# Tuning a nanobody against a Perkinsus ADF-H domain

The target is an ADF-H domain-containing protein from Perkinsus, or possibly one domain of it: MSLGITADDAALASFNGFKDNRDKMYVIFNISGSHIVVESDKGKDASYDDFISAIKESGDPRFAVVNVEDGSGSEKIVFVAWPPDLSSGRLKMTYASSREEFVQSLEGVQLKLQATDDGELTVDELMRLAKCDV

The starting binder is a 118-residue nanobody (VHH): QVQLVQSGGGLVQAGGSLRLSCAASVRLSSLGSMGWYRQAPGKQRELVADILSNGSTKYADSGKGRFTISRDNAKNTVYLQMNRLKPEDTAVYYCHADSKYIVGDSAWGQGTQVTVSS

Computed backbone of the complex, before any changes:
Amino acid sequence: MSLGITADDAALASFNGFKDNRDKMYVIFNISGSHIVVESDKGKDASYDDFISAIKESGDPRFAVVNVEDGSGSEKIVFVAWPPDLSSGRLKMTYASSREEFVQSLEGVQLKLQATDDGELTVDELMRLAKCDV
Amino acid sequence: QVQLVQSGGGLVQAGGSLRLSCAASVRLSSLGSMGWYRQAPGKQRELVADILSNGSTKYADSGKGRFTISRDNAKNTVYLQMNRLKPEDTAVYYCHADSKYIVGDSAWGQGTQVTVSS
């Protein structure tokens, strides 16, 4: 269990809005000091490629939630953990130790994807998760 | 439900070695990650080593250079090789497995006591 790194109120509010309003494609979070905070978000006119580019942009680990759809109009929320292989080992461990408590605080999220390189974080993988039976 | 059965552990003198084993009831390729945690008396459970489905490994500073996580896919088993053990390594060690795609679908082994005497 992470010692003292928790989502701030704005991050939880952003997630709840994301879940309830269904007007965003994704929300990206980072760890700032002792809190998980919102870094950026985009609406539904963003593509999966836009999300992938955004979460990779810093080169550092990130968390995100992303809406995926299976072609039937049904949407699912996927929690993404992005600890890129080339990022700092210290940062990767900070995110790894915070991940479980954070995702548990995101009520309603049933699917996850952990990706460490470009081969694991792809549009194909997100679309496959959209069809996952949960 | 994934089941994890641990073996190994016990009492060893400082400087010695132990290998912990954790056998999963499913193929390791169906899991997202497996790892080893430990909990010393009065302390919080801490991650020691983690191995992802793609084989990538991560280690806590406390065991880095002395501990090696590995796996044998044919036996559905993950190992923690612990060398040059110190009294500070005394703890209950737990194997953990996380599902690949489902939030909250994880499992813990039963725990194995490791005691390192000076």

The site of interest includes a helical stretch of the target that mixes nonpolar M93 and A96 with charged K92, R99 and E100. It also takes in the target strand from L111 to Q114, nearby loops, and helical residues E125 and L129. Numbering runs sequentially along each chain and follows no antibody scheme.

All structures and binding effects here are computed, with nothing measured. Each candidate makes one replacement in the working design, meaning the best sequence so far, and is compared with it. At the outset, the nanobody cannot be placed reliably on the target.

## The CDR3 loop

The first candidate, I102N, scores below the starting design. It trades a branched hydrophobic side chain in CDR3 for a polar amide. Neither version has a dependable pose, so contacts cannot explain the drop.

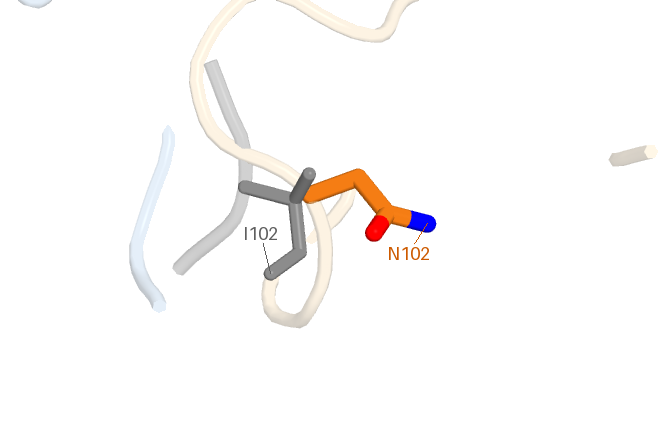
I102N is shown with the old binder laid onto the new pose, the old side chain gray and the new one orange; target residues, blue in close-ups, are too distant to appear here. Only one of the repeated predictions is pictured each time, with dashes for its possible hydrogen bonds; the discussion ignores those that don't recur across predictions.

With I102D, predicted affinity also falls, and the placement stays uncertain. Aspartate resembles asparagine in size but carries a negative charge. The two results may mean that this position prefers a nonpolar side chain, and the binder keeps I102.

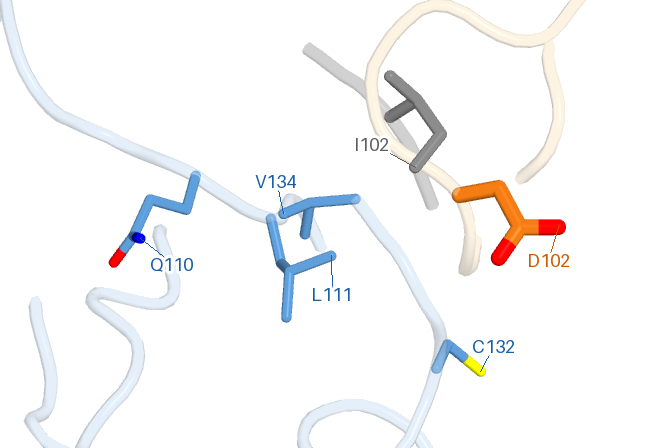
I102D is shown with target Q110, L111, C132 and V134.

S99W scores below the working design. A small hydroxyl side chain gives way to a bulky indole, which could crowd the loop. That is only a guess, since neither sequence settles into a clear position.

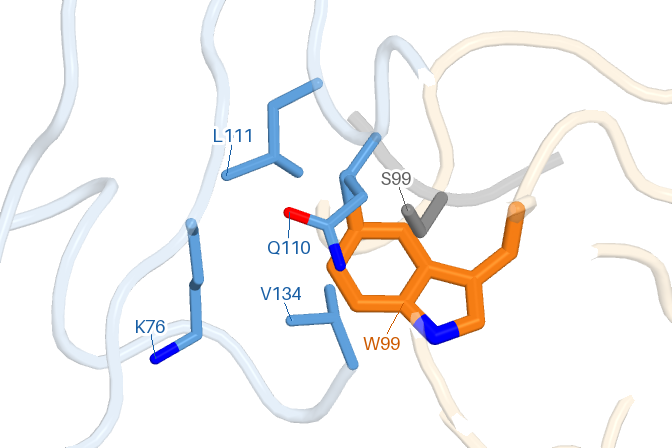
S99W appears with target K76, Q110, L111 and V134, with the old binder overlaid on the new pose.

Predicted affinity falls for binder V103W. Tryptophan offers much more hydrophobic surface than valine, but extra surface generally helps only where it fits, and no trustworthy complex emerges.

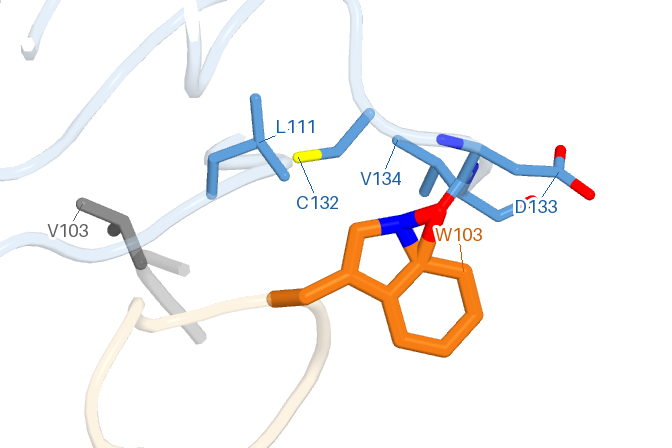
Binder V103W appears with target L111, C132, D133 and V134, with the old binder overlaid on the new pose.

The D98Q candidate scores below the working design too. It removes a negative charge from CDR3 and lengthens the side chain. The charge may matter, though the pose is too uncertain at this stage to identify a partner.

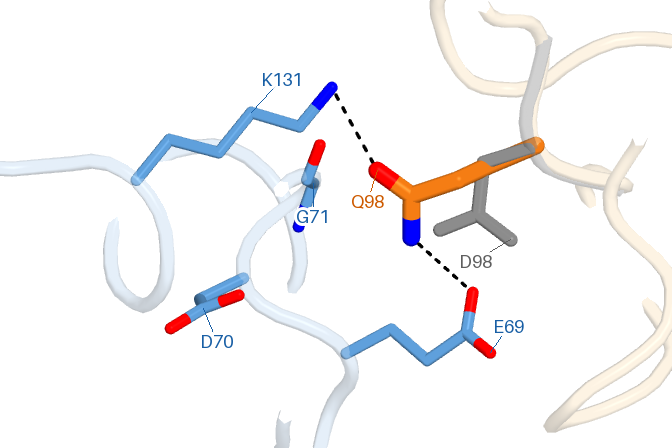
D98Q is drawn with target E69, D70, G71 and K131, with the old binder superimposed on the new pose.

With Y101Q, predicted affinity falls. Glutamine can still form hydrogen bonds but lacks tyrosine's flat aromatic ring. Losing the ring is a plausible cost, although neither version supplies reliable contacts to check this against.

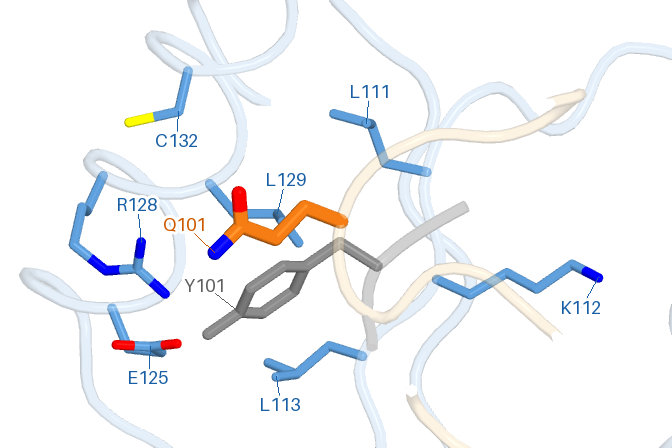
Y101Q is shown with target residues including L111, K112, L113, E125 and L129.

G104D scores about level with the working design. Adding an acidic side chain to this CDR3 glycine leaves the placement unresolved, and the starting sequence stays in use.

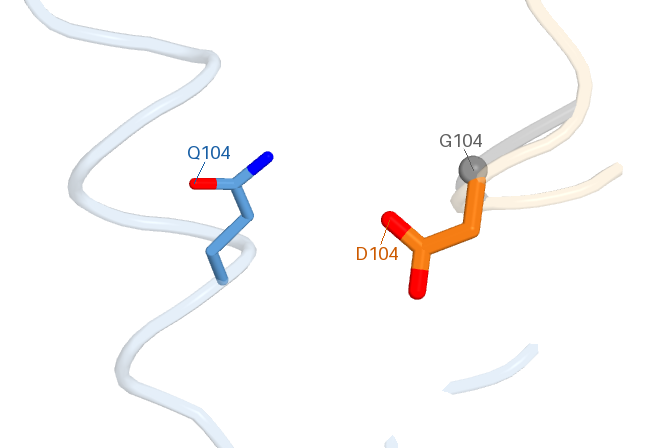
Binder G104D is shown with target Q104.

With G104S, predicted affinity rises sharply, and this candidate becomes the working design. The nanobody now takes up a credible pose, yet its S104 makes no consistent contact with the target, so the benefit appears to be indirect.

Serine restricts the backbone more than glycine does and may favor a useful loop shape. Aspartate also restricts it and brings no gain, so serine's small size or lack of charge presumably matters as well.

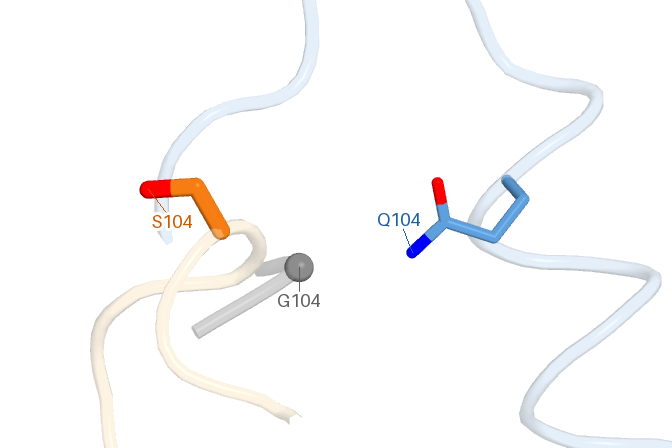
Binder G104S is shown with target Q104.

## CDR1 and the target helix

S33P scores far below the new working design. Binder S33, in CDR1, hydrogen bonds to target R99, whereas the proline version cannot be placed with confidence. Proline has neither a hydroxyl nor a backbone NH, and its ring constrains the chain. Either the lost bond or a distorted CDR1 could be responsible, and serine stays.

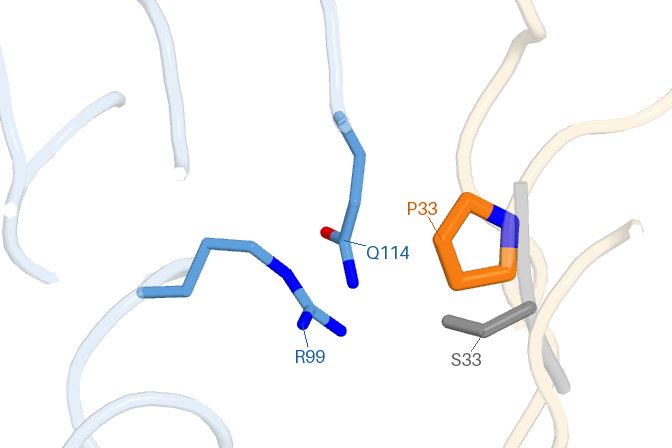
S33P is drawn with target R99 and Q114.

## CDR3 along the target strand

Predicted affinity rises with S99G, which joins G104S in the working design. Binder S99 hydrogen bonds to target K112, while glycine only grazes that residue. Packing between binder V103 and the target's own V103 also disappears.

These losses do not explain an improvement. Glycine may relieve crowding or allow a backbone conformation that is worth more than the hydrogen bond.

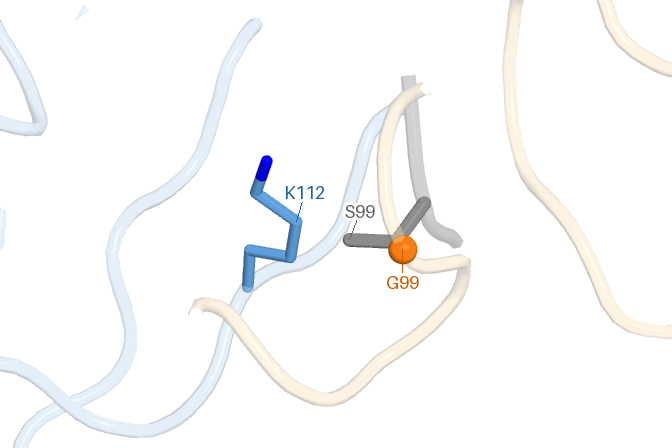
S99G is shown with target K112.

Binder V103I scores below the working design. The valine rests against target V109, Q110, L111 and K112, and its backbone hydrogen bonds to the backbone of target Q110. Isoleucine keeps all of this and also reaches target V103.

Elsewhere, however, binder H96 stops packing against target E100, and binder S106 loses its hydrogen bond to target K112. The larger side chain may shift the loop at its neighbors' expense, which would also fit the earlier tryptophan result. Valine is retained.

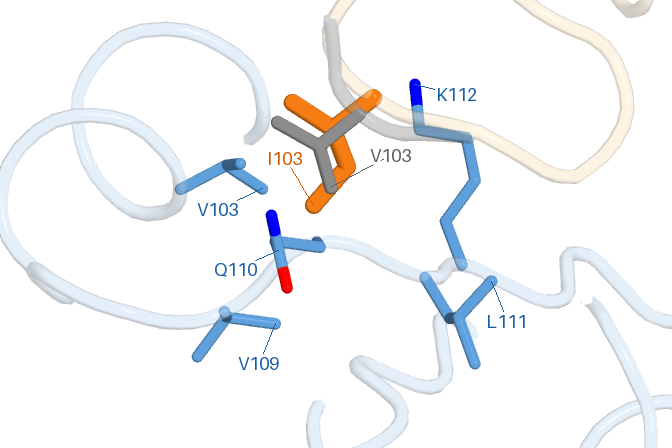
Binder V103I is shown with target V103, V109, Q110, L111 and K112.

For G99N, predicted affinity falls steeply. Glycine's glancing contact with target K112 gives way to a complex with no dependable arrangement. Taken with the serine and tryptophan results, this suggests that the loop accommodates side chains poorly at position 99.

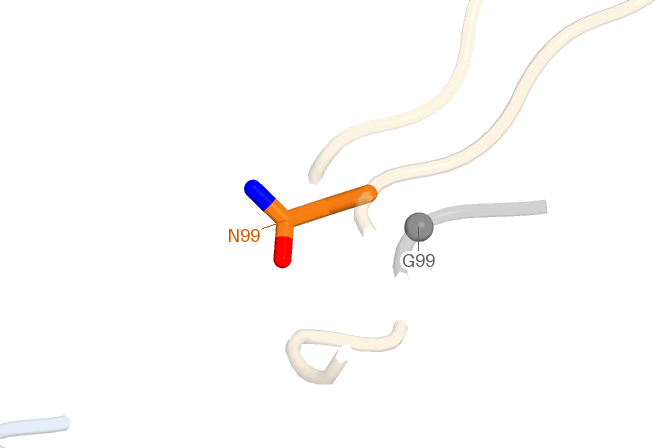
G99N is shown with no target residue near enough to draw.

Y101L scores far below the working design. Binder Y101 forms a backbone-to-backbone hydrogen bond with target K112 and lies against target L129. With leucine, the whole pose becomes uncertain. Leucine has the same backbone groups and is hydrophobic, so those properties seem insufficient without tyrosine's ring, reach or hydroxyl.

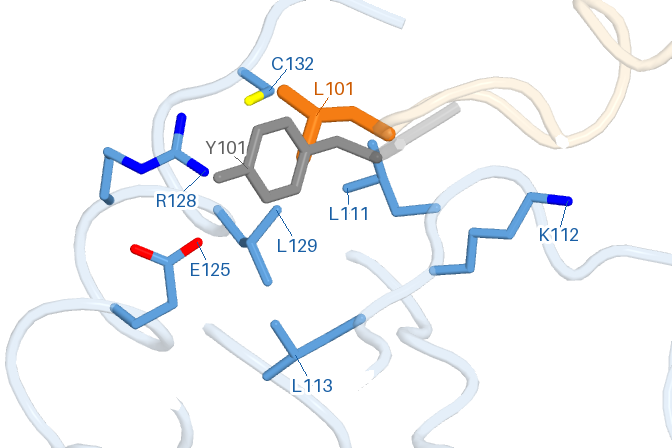
Y101L is drawn with target residues including K112, L113, E125, R128 and L129.

## CDR2 and CDR3 across the helix and strand

With D50H, predicted affinity falls a long way. Binder D50, in CDR2, forms a salt bridge with target R99. Histidine only brushes target M93, A96 and R99, and renewed packing between binder V103 and target V103 does not compensate. The likely cost is the missing negative charge, since a mostly neutral imidazole cannot pair with arginine as a carboxylate does.

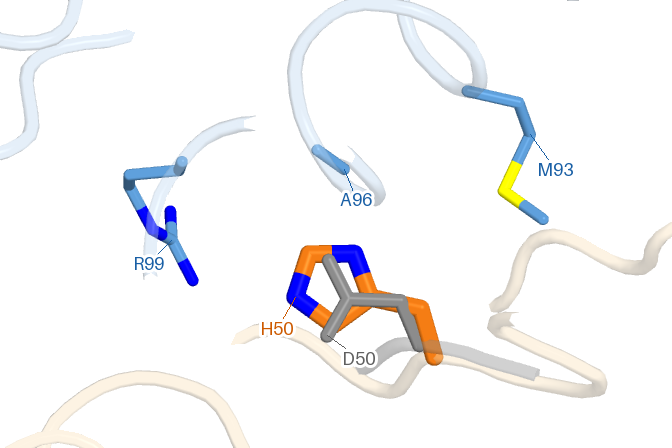
D50H is shown with target M93, A96 and R99.

Back in CDR3, G99D scores below the working design. Where glycine hardly meets target K112, aspartate makes a hydrogen bond to it involving the backbone. Binder N54 also gains a hydrogen bond to target E120, and binder V103 again contacts target V103, but binder S106 loses its bond to target K112.

The added contacts bring no net benefit. Once more, glycine's compactness or flexibility seems to suit this position best, and it stays.

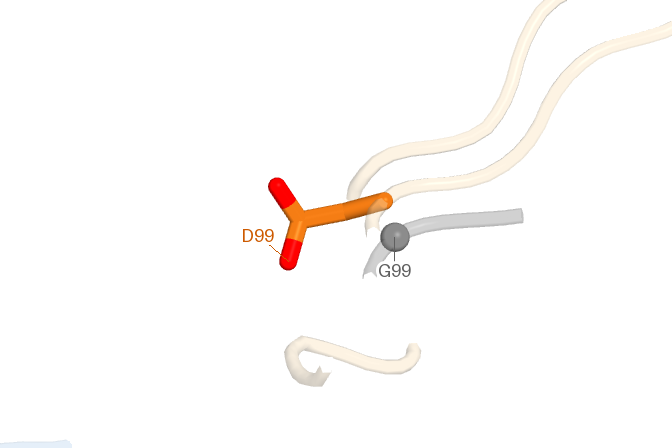
G99D is shown with no target residue within drawing range.

Y101I scores far below the working design. Tyrosine's backbone bond to target K112 and its packing against target L129 give way to an unresolved pose. Glutamine, leucine and isoleucine have now all fared worse than tyrosine, which points to a need for its particular shape and chemistry. None of them separates the ring's contribution from the hydroxyl's.

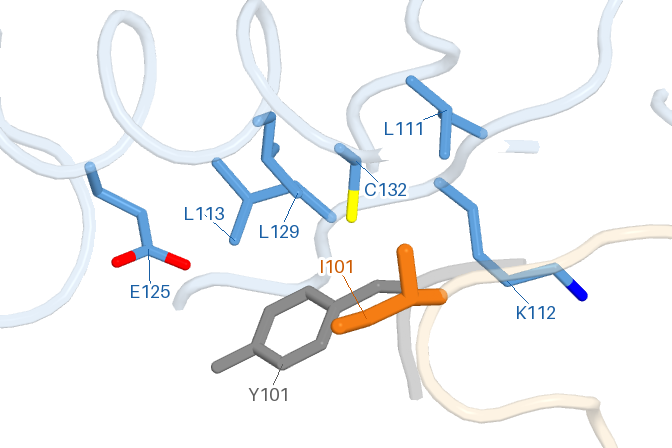
Y101I is drawn with target L111, K112, L113, E125, L129 and C132.

Predicted affinity rises strongly with K58I, and the replacement is carried forward. This CDR2 position lies against target K92 and M93 both before and after, so the contact partners alone do not explain the gain.

Their chemistry suggests a reason. Lysine puts a positive charge near target K92 and is costly to shield from water. Isoleucine removes that possible repulsion and offers a nonpolar surface to the target's methionine and the hydrocarbon stem of its lysine.

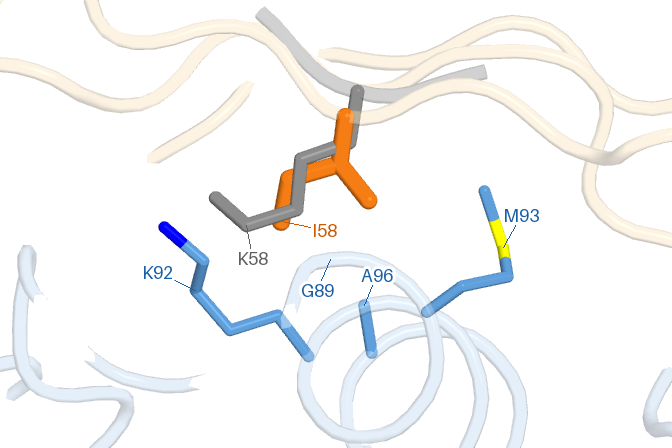
K58I is shown with target G89, K92, M93 and A96.

## The interface as a whole

The best design combines K58I, S99G and G104S. It scores far above the starting nanobody, and its interface is predicted with confidence.

Its sequence is: QVQLVQSGGGLVQAGGSLRLSCAASVRLSSLGSMGWYRQAPGKQRELVADILSNGSTIYADSGKGRFTISRDNAKNTVYLQMNRLKPEDTAVYYCHADGKYIVSDSAWGQGTQVTVSS

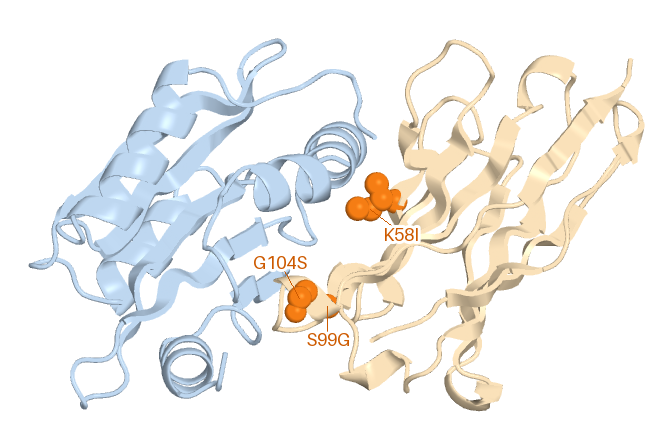
The final complex is shown with the target pale blue, the binder pale orange and the side chains that differ from the start as orange spheres.

On the target's helical face, the predictions favor acidic and small polar partners for R99, which forms salt bridges with binder D50 and D98 and a hydrogen bond with binder S33. D98 also pairs with target K112, though it lies near the like charge of target E100, a residue that binder H96 touches and hydrogen bonds to. Around target M93, nonpolar side chains are favored: binder I58 covers target K92 and M93, and framework L47 covers target M93, A96 and S97.

Along the target strand, the favored arrangement has backbone hydrogen bonds from binder Y101 to target K112 and from binder V103 to target Q110. The tyrosine also hydrogen bonds to target E125 and lies against target E125 and L129, while binder S106 bonds to target K112. Elsewhere, binder N54 hydrogen bonds to target D85 and T116, and framework R45 rests on target M1, though no replacement tests either position.

Within CDR3, the predictions prefer glycine at 99 and serine at 104, probably for loop shape, since neither does much directly at the interface. They disfavor proline at binder position 33, loss of the acids at 50 and 98, lysine at 58, the tested nonaromatic residues at 101, asparagine or aspartate at 102, and enlarging the valine at 103.